Designing a nanobody against ZapA

An arginine, long and positively charged, stands in a loop just beyond a helix in the cell division protein ZapA from Malikia. Together with the alanine-rich face of that helix and part of a second helix, it formed the site for a nanobody of 117 residues. Every structure and every judgment of binding here came from prediction, and none from experiment.

The target sequence: MSQRNASQKLEVQIMGQSYTLSCPEGGAAALQDAVDKVDATMCAIRDAGRIKSRDRIAVLACLNIAHELGQGQAEASHQQRLGSLLERLDQALASNDSPEPATR

The starting nanobody: QVQLQESGGGLVQPGGSLRLSCAASGSTDSILYNGWYRQAPGKQRELVAAITSDGRTNYADSVKGRFTISRDNAKNTVYLQMNSLKPEDTAVYYCTALSEDFYRLYWGQGTQVTVSS

Predicted starting complex, target first:
Amino acid sequence: MSQRNASQKLEVQIMGQSYTLSCPEGGAAALQDAVDKVDATMCAIRDAGRIKSRDRIAVLACLNIAHELGQGQAEASHQQRLGSLLERLDQALASNDSPEPATR
Amino acid sequence: QVQLQESGGGLVQPGGSLRLSCAASGSTDSILYNGWYRQAPGKQRELVAAITSDGRTNYADSVKGRFTISRDNAKNTVYLQMNSLKPEDTAVYYCTALSEDFYRLYWGQGTQVTVSS
């Protein structure tokens, strides 16, 4: 018995079908936000009229979400790269190597 | 990549009208579907109206007969005409676009509509 895991159950609708989902206590709002995003994406794909199969619609929604997640990771990597370039520029100026074309 | 910009929100009295606009830029040739969602404080985001690239429309029951979605393809702009507005229509309204590239659903930043005396 999971006495310390005060899970709650939420009944949600995703593209017209009900699911019972479990979440930790306090997680209901975050879970509902995720459901809303998946539901909106799946309903938009269905209503566009090109894809009829529920399974294919769900896979496309998953690919959409995975693509967005990959873009977030690329943005973080870009931010880290920019910081590194700024450090190299600072070092070049301190070493009296100006006006060297900066490698980025 | 698609960017969406809403406009036309504001304060209006009950029974009044507003027209929201959603201008799309970027890869707009790939858009299959446009929609309007709304979210009131403390409520879930809900679909209000949608239009496909071939002109088929869909409305929430709560707005049928009062709201009309349309699209001007030459301007890459989607409109929501809102008539007979009620206090219950008060919400942030978001436009959306579904691209056939990864079937990605893009969202605008939202525009506030407030219906009150």

Residues are numbered sequentially along each chain, without an antibody numbering scheme. At the start, the binder's CDR1 lay against target A44, D47, A48 and the loop arginine, R50. Its CDR3 reached across both helices, while framework residues met target Q32 and A40. Each variant was made from, and compared with, the best design so far, called the template.

The Y33F variant's predicted affinity rose above the template's. In CDR1, tyrosine had touched target A44 and D47, whereas phenylalanine lay against D47 and A48. The binder's framework Y37 exchanged target A40 for A44 and gained a hydrogen bond to D47, and binder Q44 gained one to the backbone of target Q13. Removing the hydroxyl may have let the ring and its neighbours settle better along the helix. This variant became the template.

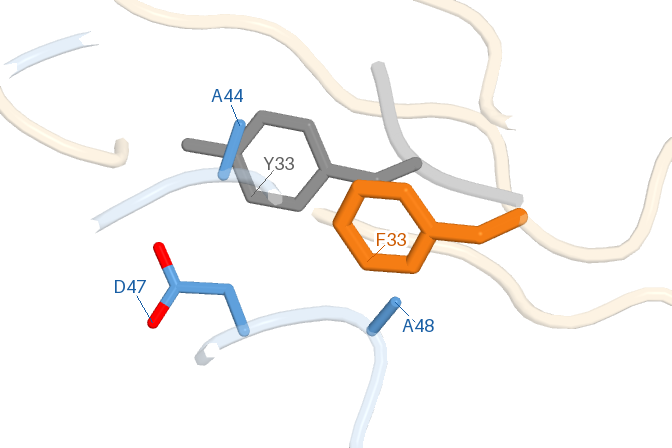
Y33F beside target A44, D47 and A48, with the old side chain gray, the new one orange and target residues blue. Throughout, dashed lines are the polar contacts of just the one model drawn; the text goes by what most predictions agree on, which may be fewer bonds.

Grafting L105D onto the template greatly loosened its predicted grip. This CDR3 leucine had covered target T41 and A44 while its backbone hydrogen-bonded to target N64. With aspartate, no reliable binding arrangement emerged. Burying a charge against such small, uncharged side chains is costly, which probably explains the loss.

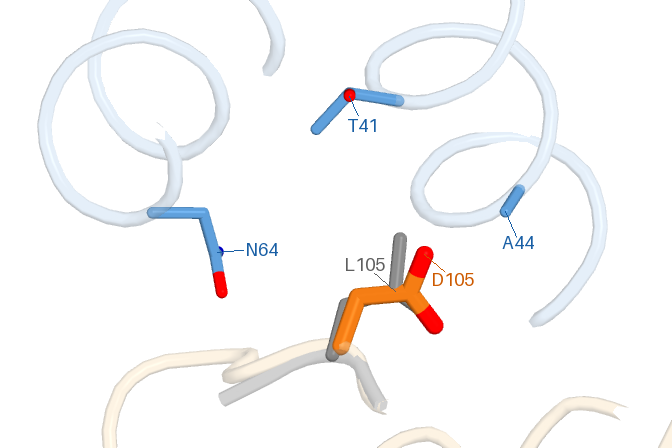
L105D laid onto the template's pose, near target T41, A44 and N64.

Introduced together, F33W/R104N/L105G produced a large loss in predicted binding, and the binder could not be placed with confidence. The edits enlarged the ring beside target D47 and A48, shortened a CDR3 arginine that had touched target H67 and hydrogen-bonded to Q71, and removed the side chain covering target T41 and A44. Any of these could have done the damage.

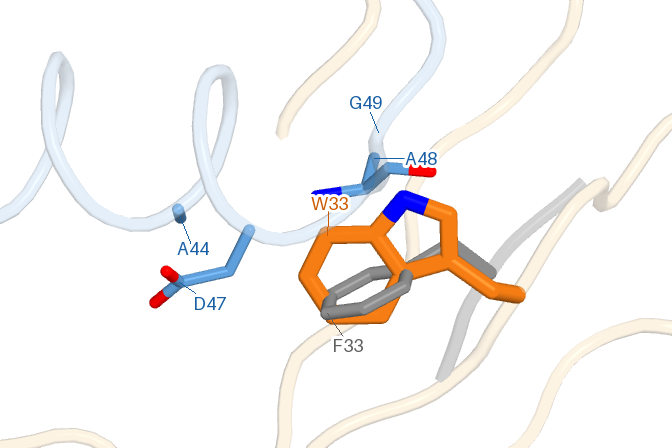
F33W laid onto the template's pose, near target A44, D47, A48 and G49.

The edit F33V lowered predicted affinity. Valine kept the ring's contacts with target D47 and A48 and added A44, but binder Y37 lost its hold on target A44 and D47 and moved to A40. A small branched side chain apparently supported the surrounding interface less well, despite touching more residues itself.

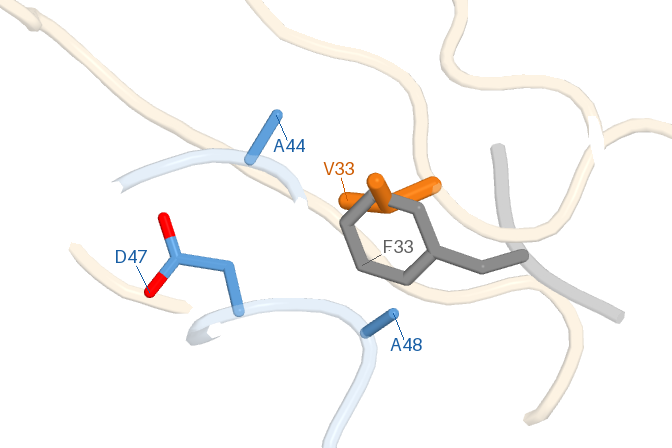
F33V beside target A44, D47 and A48.

The F102I/Y103K/L105T variant's predicted affinity decreased sharply, with no dependable model of the complex. In CDR3, F102 had only grazed target L60, but Y103 had rested against target R50, I51 and L60, with a backbone hydrogen bond to N64. Lysine would bring a positive charge to nonpolar surface beside an arginine, and threonine would cover target T41 and A44 less fully than leucine. Their separate effects remained unknown.

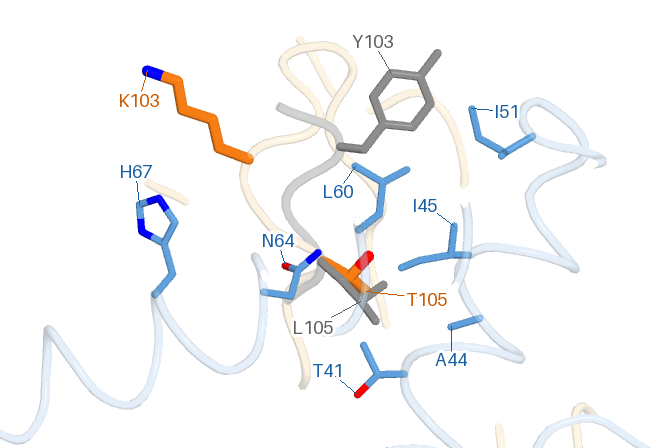
Y103K and L105T laid onto the template's pose, among target T41, A44, I51, L60 and N64.

For Y103S/R104Y/L105M, predicted affinity sank far below the template's, and again no convincing complex formed. Serine removed the ring from target I51 and L60, tyrosine replaced the arginine at target H67 and Q71, and methionine put a more flexible chain over target T41 and A44. Changing three adjacent contact residues probably left CDR3 too little support.

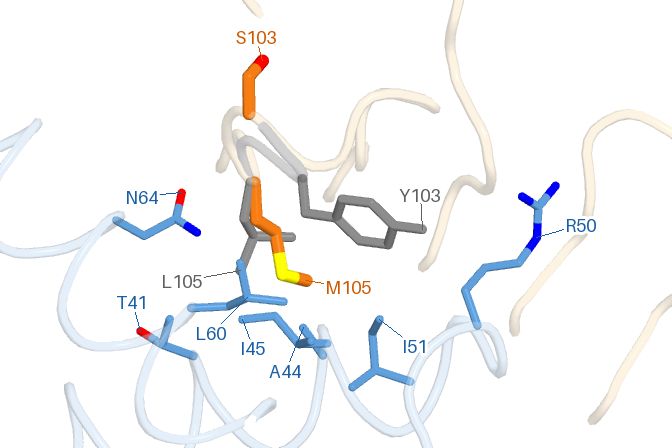
L105M and Y103S laid onto the template's pose, among target T41, A44, R50, I51 and L60.

Grafting on L32Y/Y103N/L105Y weakened the predicted grip. In CDR1, Y32 added target A48 to leucine's contact with R50. Binder N103 kept the backbone hydrogen bond to target N64 but lost the packing against R50, I51 and L60. Binder Y105 spread over target A40, T41 and A44 but gave up its own backbone bond to N64. The losses seem to have outweighed the gains, though no single edit could be blamed.

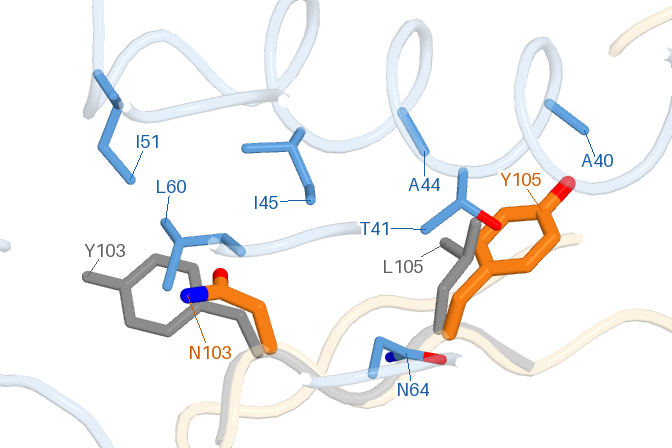
Y103N and L105Y near target A40, T41, A44, I51, L60 and N64, with the old binder laid onto the new pose.

Introduced alone, R104S produced a large loss in predicted binding. Arginine had reached target H67 and Q71 on the second helix, and with serine the binder found no trustworthy position. Such a short side chain presumably could not span the gap. Here one edit was enough to show that the position mattered.

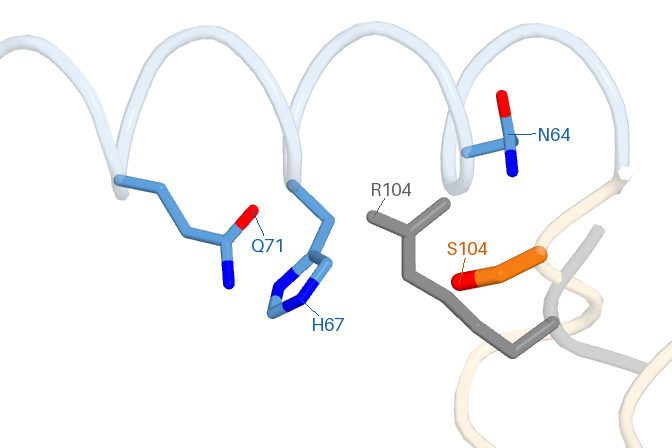
R104S beside target N64, H67 and Q71.

The combination L32V/F33Q/Y103R lowered predicted affinity greatly and left the binder's placement uncertain. It shortened the side chain touching target R50 and removed two aromatic rings, one from target D47 and A48, the other from I51 and L60. The new arginine might also have been repelled by target R50, but the causes could not be separated.

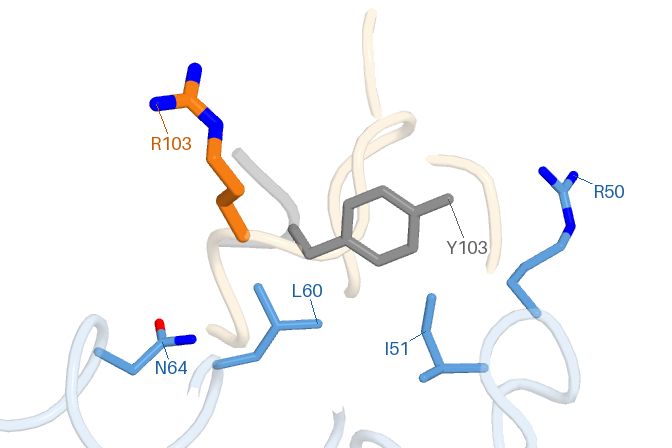
Y103R laid onto the template's pose, near target R50, I51, L60 and N64.

The F33I variant's predicted affinity decreased. Isoleucine touched target A44 and D47 instead of D47 and A48. As with valine, binder Y37 lost its hydrogen bond to target D47, and the binder's framework R45 left target A40. Nonpolar character alone seemed insufficient here, and the flat shape of phenylalanine probably counted too.

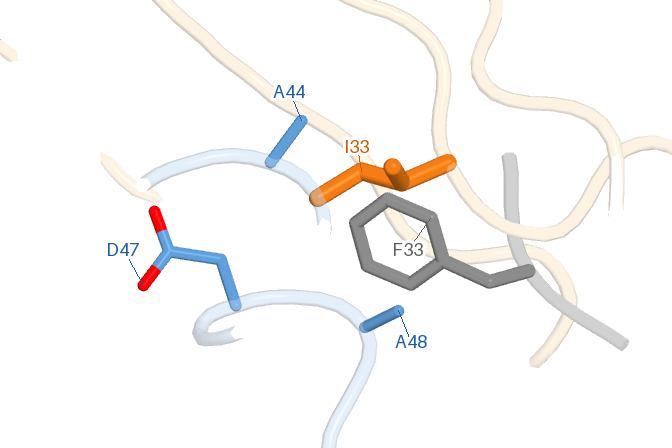
F33I beside target A44, D47 and A48.

With F33Q, predicted affinity fell far below the template's, and no credible complex remained. A flexible polar amide was probably a poor substitute for a ring lying on target D47 and A48. This edit alone could therefore have accounted for the loss seen with L32V/F33Q/Y103R.

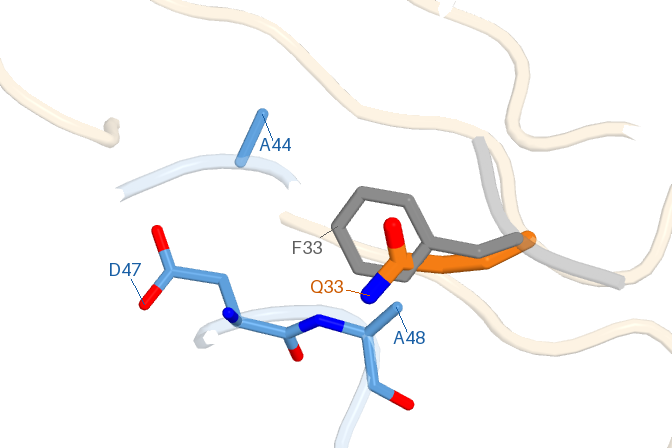
F33Q laid onto the template's pose, near target A44, D47 and A48.

Grafting L32S onto the template improved its predicted grip. Leucine had leaned on target R50, whereas serine made no lasting contact with the target. Meanwhile E100, in the binder's CDR3, gained a salt bridge with R50. The benefit was plausibly indirect, with the arginine now better placed to pair with the glutamate. This variant became the template, carrying F33 and S32.

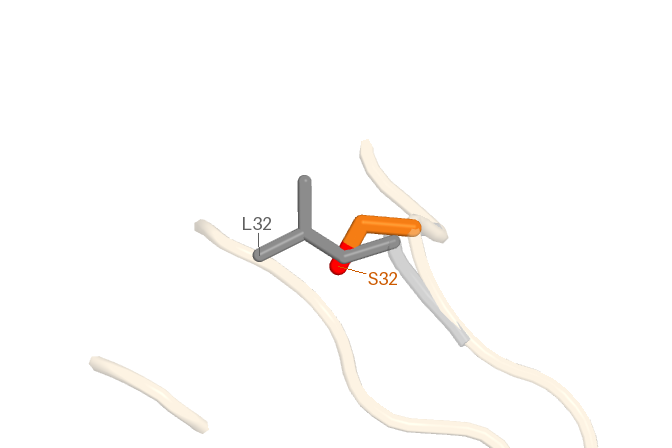
L32S with the old binder laid onto the new pose and no target residue near enough to draw.

Introduced into this template, R56K/L98S/Y103L produced a loss in predicted binding. Position 56, in CDR2, stayed clear of the target, and at 98, in CDR3, serine lost leucine's faint contact with target A48. Binder L103 retained the backbone hydrogen bond to target N64 but not the packing on I51 and L60. The binder shifted, bringing its F102 onto target A48. The missing ring was a likely contributor, though it was not tested alone.

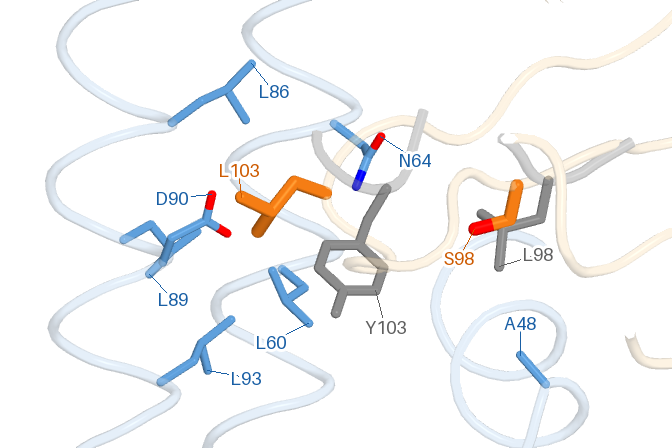
Y103L and L98S, with target A48, L60, N64 and nearby residues including L86 and L89.

The edit S53E kept predicted affinity about the same. Neither serine nor glutamate at this CDR2 position made a steady contact with the target, so the added charge apparently had little to act on. The template stayed as it was.

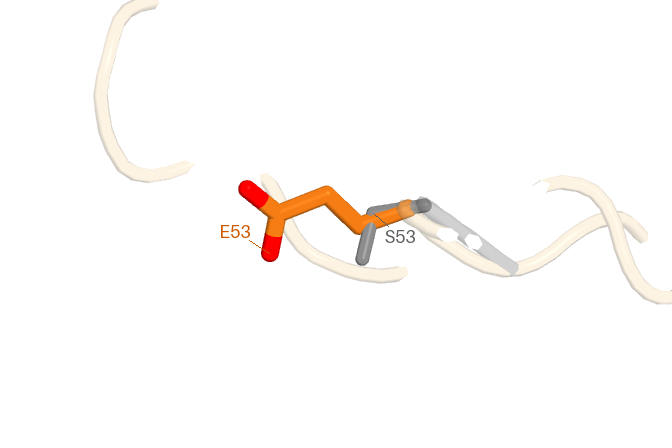
S53E, with no target residue near enough to draw.

The L98M variant's predicted affinity was roughly maintained. Methionine packed against target A48, which leucine had only brushed. The longer nonpolar chain seemed to fit, but its closer contact brought no clear gain, and the edit was not kept.

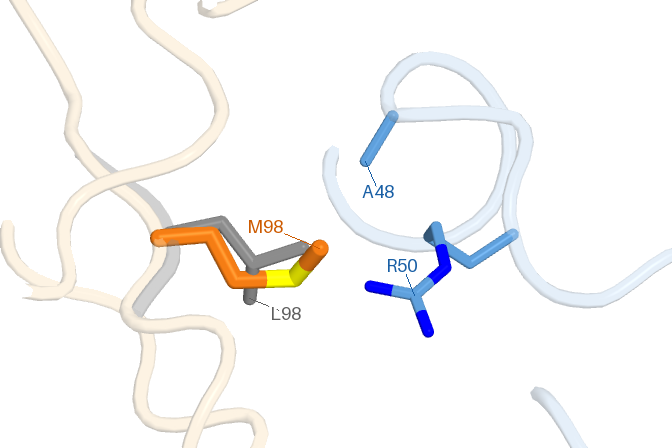
L98M beside target A48 and R50.

The R104H variant's predicted affinity dropped far below the template's. In this template, arginine both lay against target H67 and hydrogen-bonded to it, whereas histidine merely skimmed target N64. Like serine, histidine is shorter than arginine and largely uncharged, so reach, charge or both may have been missing.

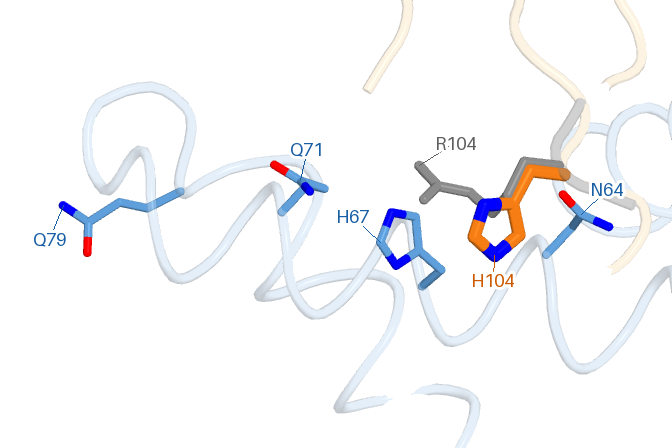
R104H beside target N64, H67, Q71 and Q79.

Grafting F33R onto the template greatly weakened its predicted grip. Arginine formed a salt bridge with target D47 but lost the ring's contact with A48. Binder Y37 also lost its hydrogen bond to D47, and the binder's framework W107 came away from target A44. The new charge pair seems to have been a poor trade for the packing and hydrogen bonding it displaced.

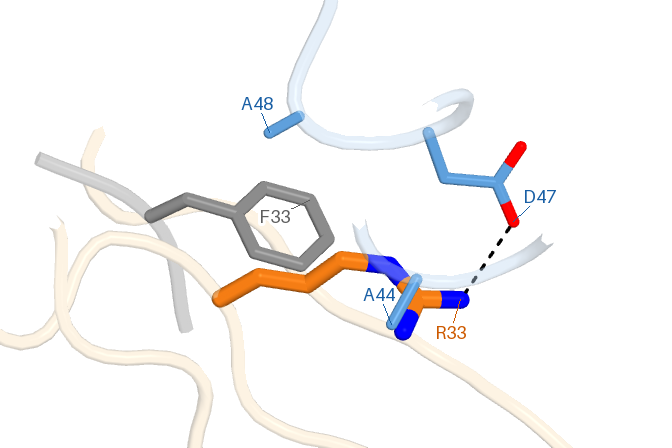
F33R beside target A44, D47 and A48.

Introduced together, S32Y/S53E/L98M produced a gain in predicted binding. Binder Y32 lay against target A48 and R50, where serine had made no steady contact. Binder M98 packed on target I45 as well as A48, and binder E53 just reached target R50. Since S53E and L98M had each been about neutral, the tyrosine may have supplied the gain, but it was never tried alone and the edits may have cooperated. All three were kept.

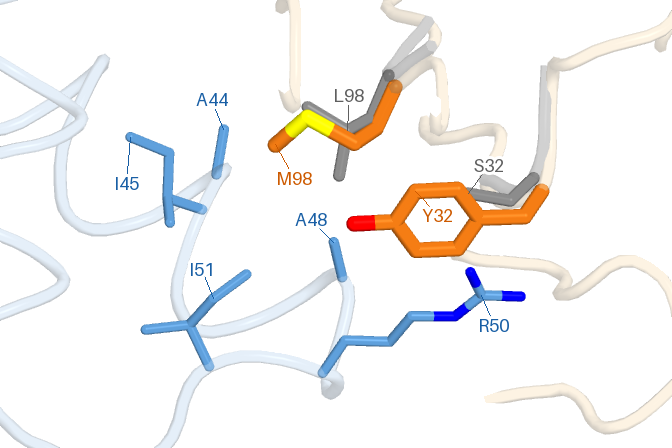
L98M and S32Y beside target A44, I45, A48, R50 and I51.

That variant was the best overall. It differed from the start by L32Y/Y33F/S53E/L98M, had a confidently modelled interface and was predicted to bind far better.

The final nanobody: QVQLQESGGGLVQPGGSLRLSCAASGSTDSIYFNGWYRQAPGKQRELVAAITEDGRTNYADSVKGRFTISRDNAKNTVYLQMNSLKPEDTAVYYCTAMSEDFYRLYWGQGTQVTVSS

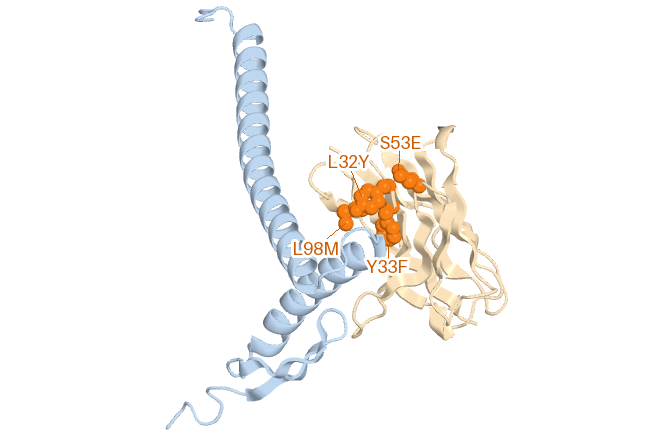
The final complex, with the target pale blue, the binder pale orange and side chains that differ from the start as orange spheres.

The predictions favored a binder that covered the target's small helical side chains with nonpolar ones and placed polar partners around them. At binder position 33 they favored phenylalanine over target D47 and A48, with binder Y37 hydrogen-bonded to D47. Tyrosine, valine and isoleucine did worse there, and glutamine and arginine much worse. Around target I45, A48 and R50, the best arrangement combined binder Y32 and M98 with a salt bridge from E100, although serine at 32 also outperformed leucine.

In CDR3, the predictions favored the long, charged R104 at target H67 and leucine at 105 over target T41 and A44, with backbone hydrogen bonds from binder 103 and 105 to target N64. They also supported keeping Y103 against target I51 and L60, since every variant lacking it lost ground, though always alongside other edits. The changes to avoid were shortening binder 104, putting a negative charge at 105, and giving up the ring at 33, even for a salt bridge.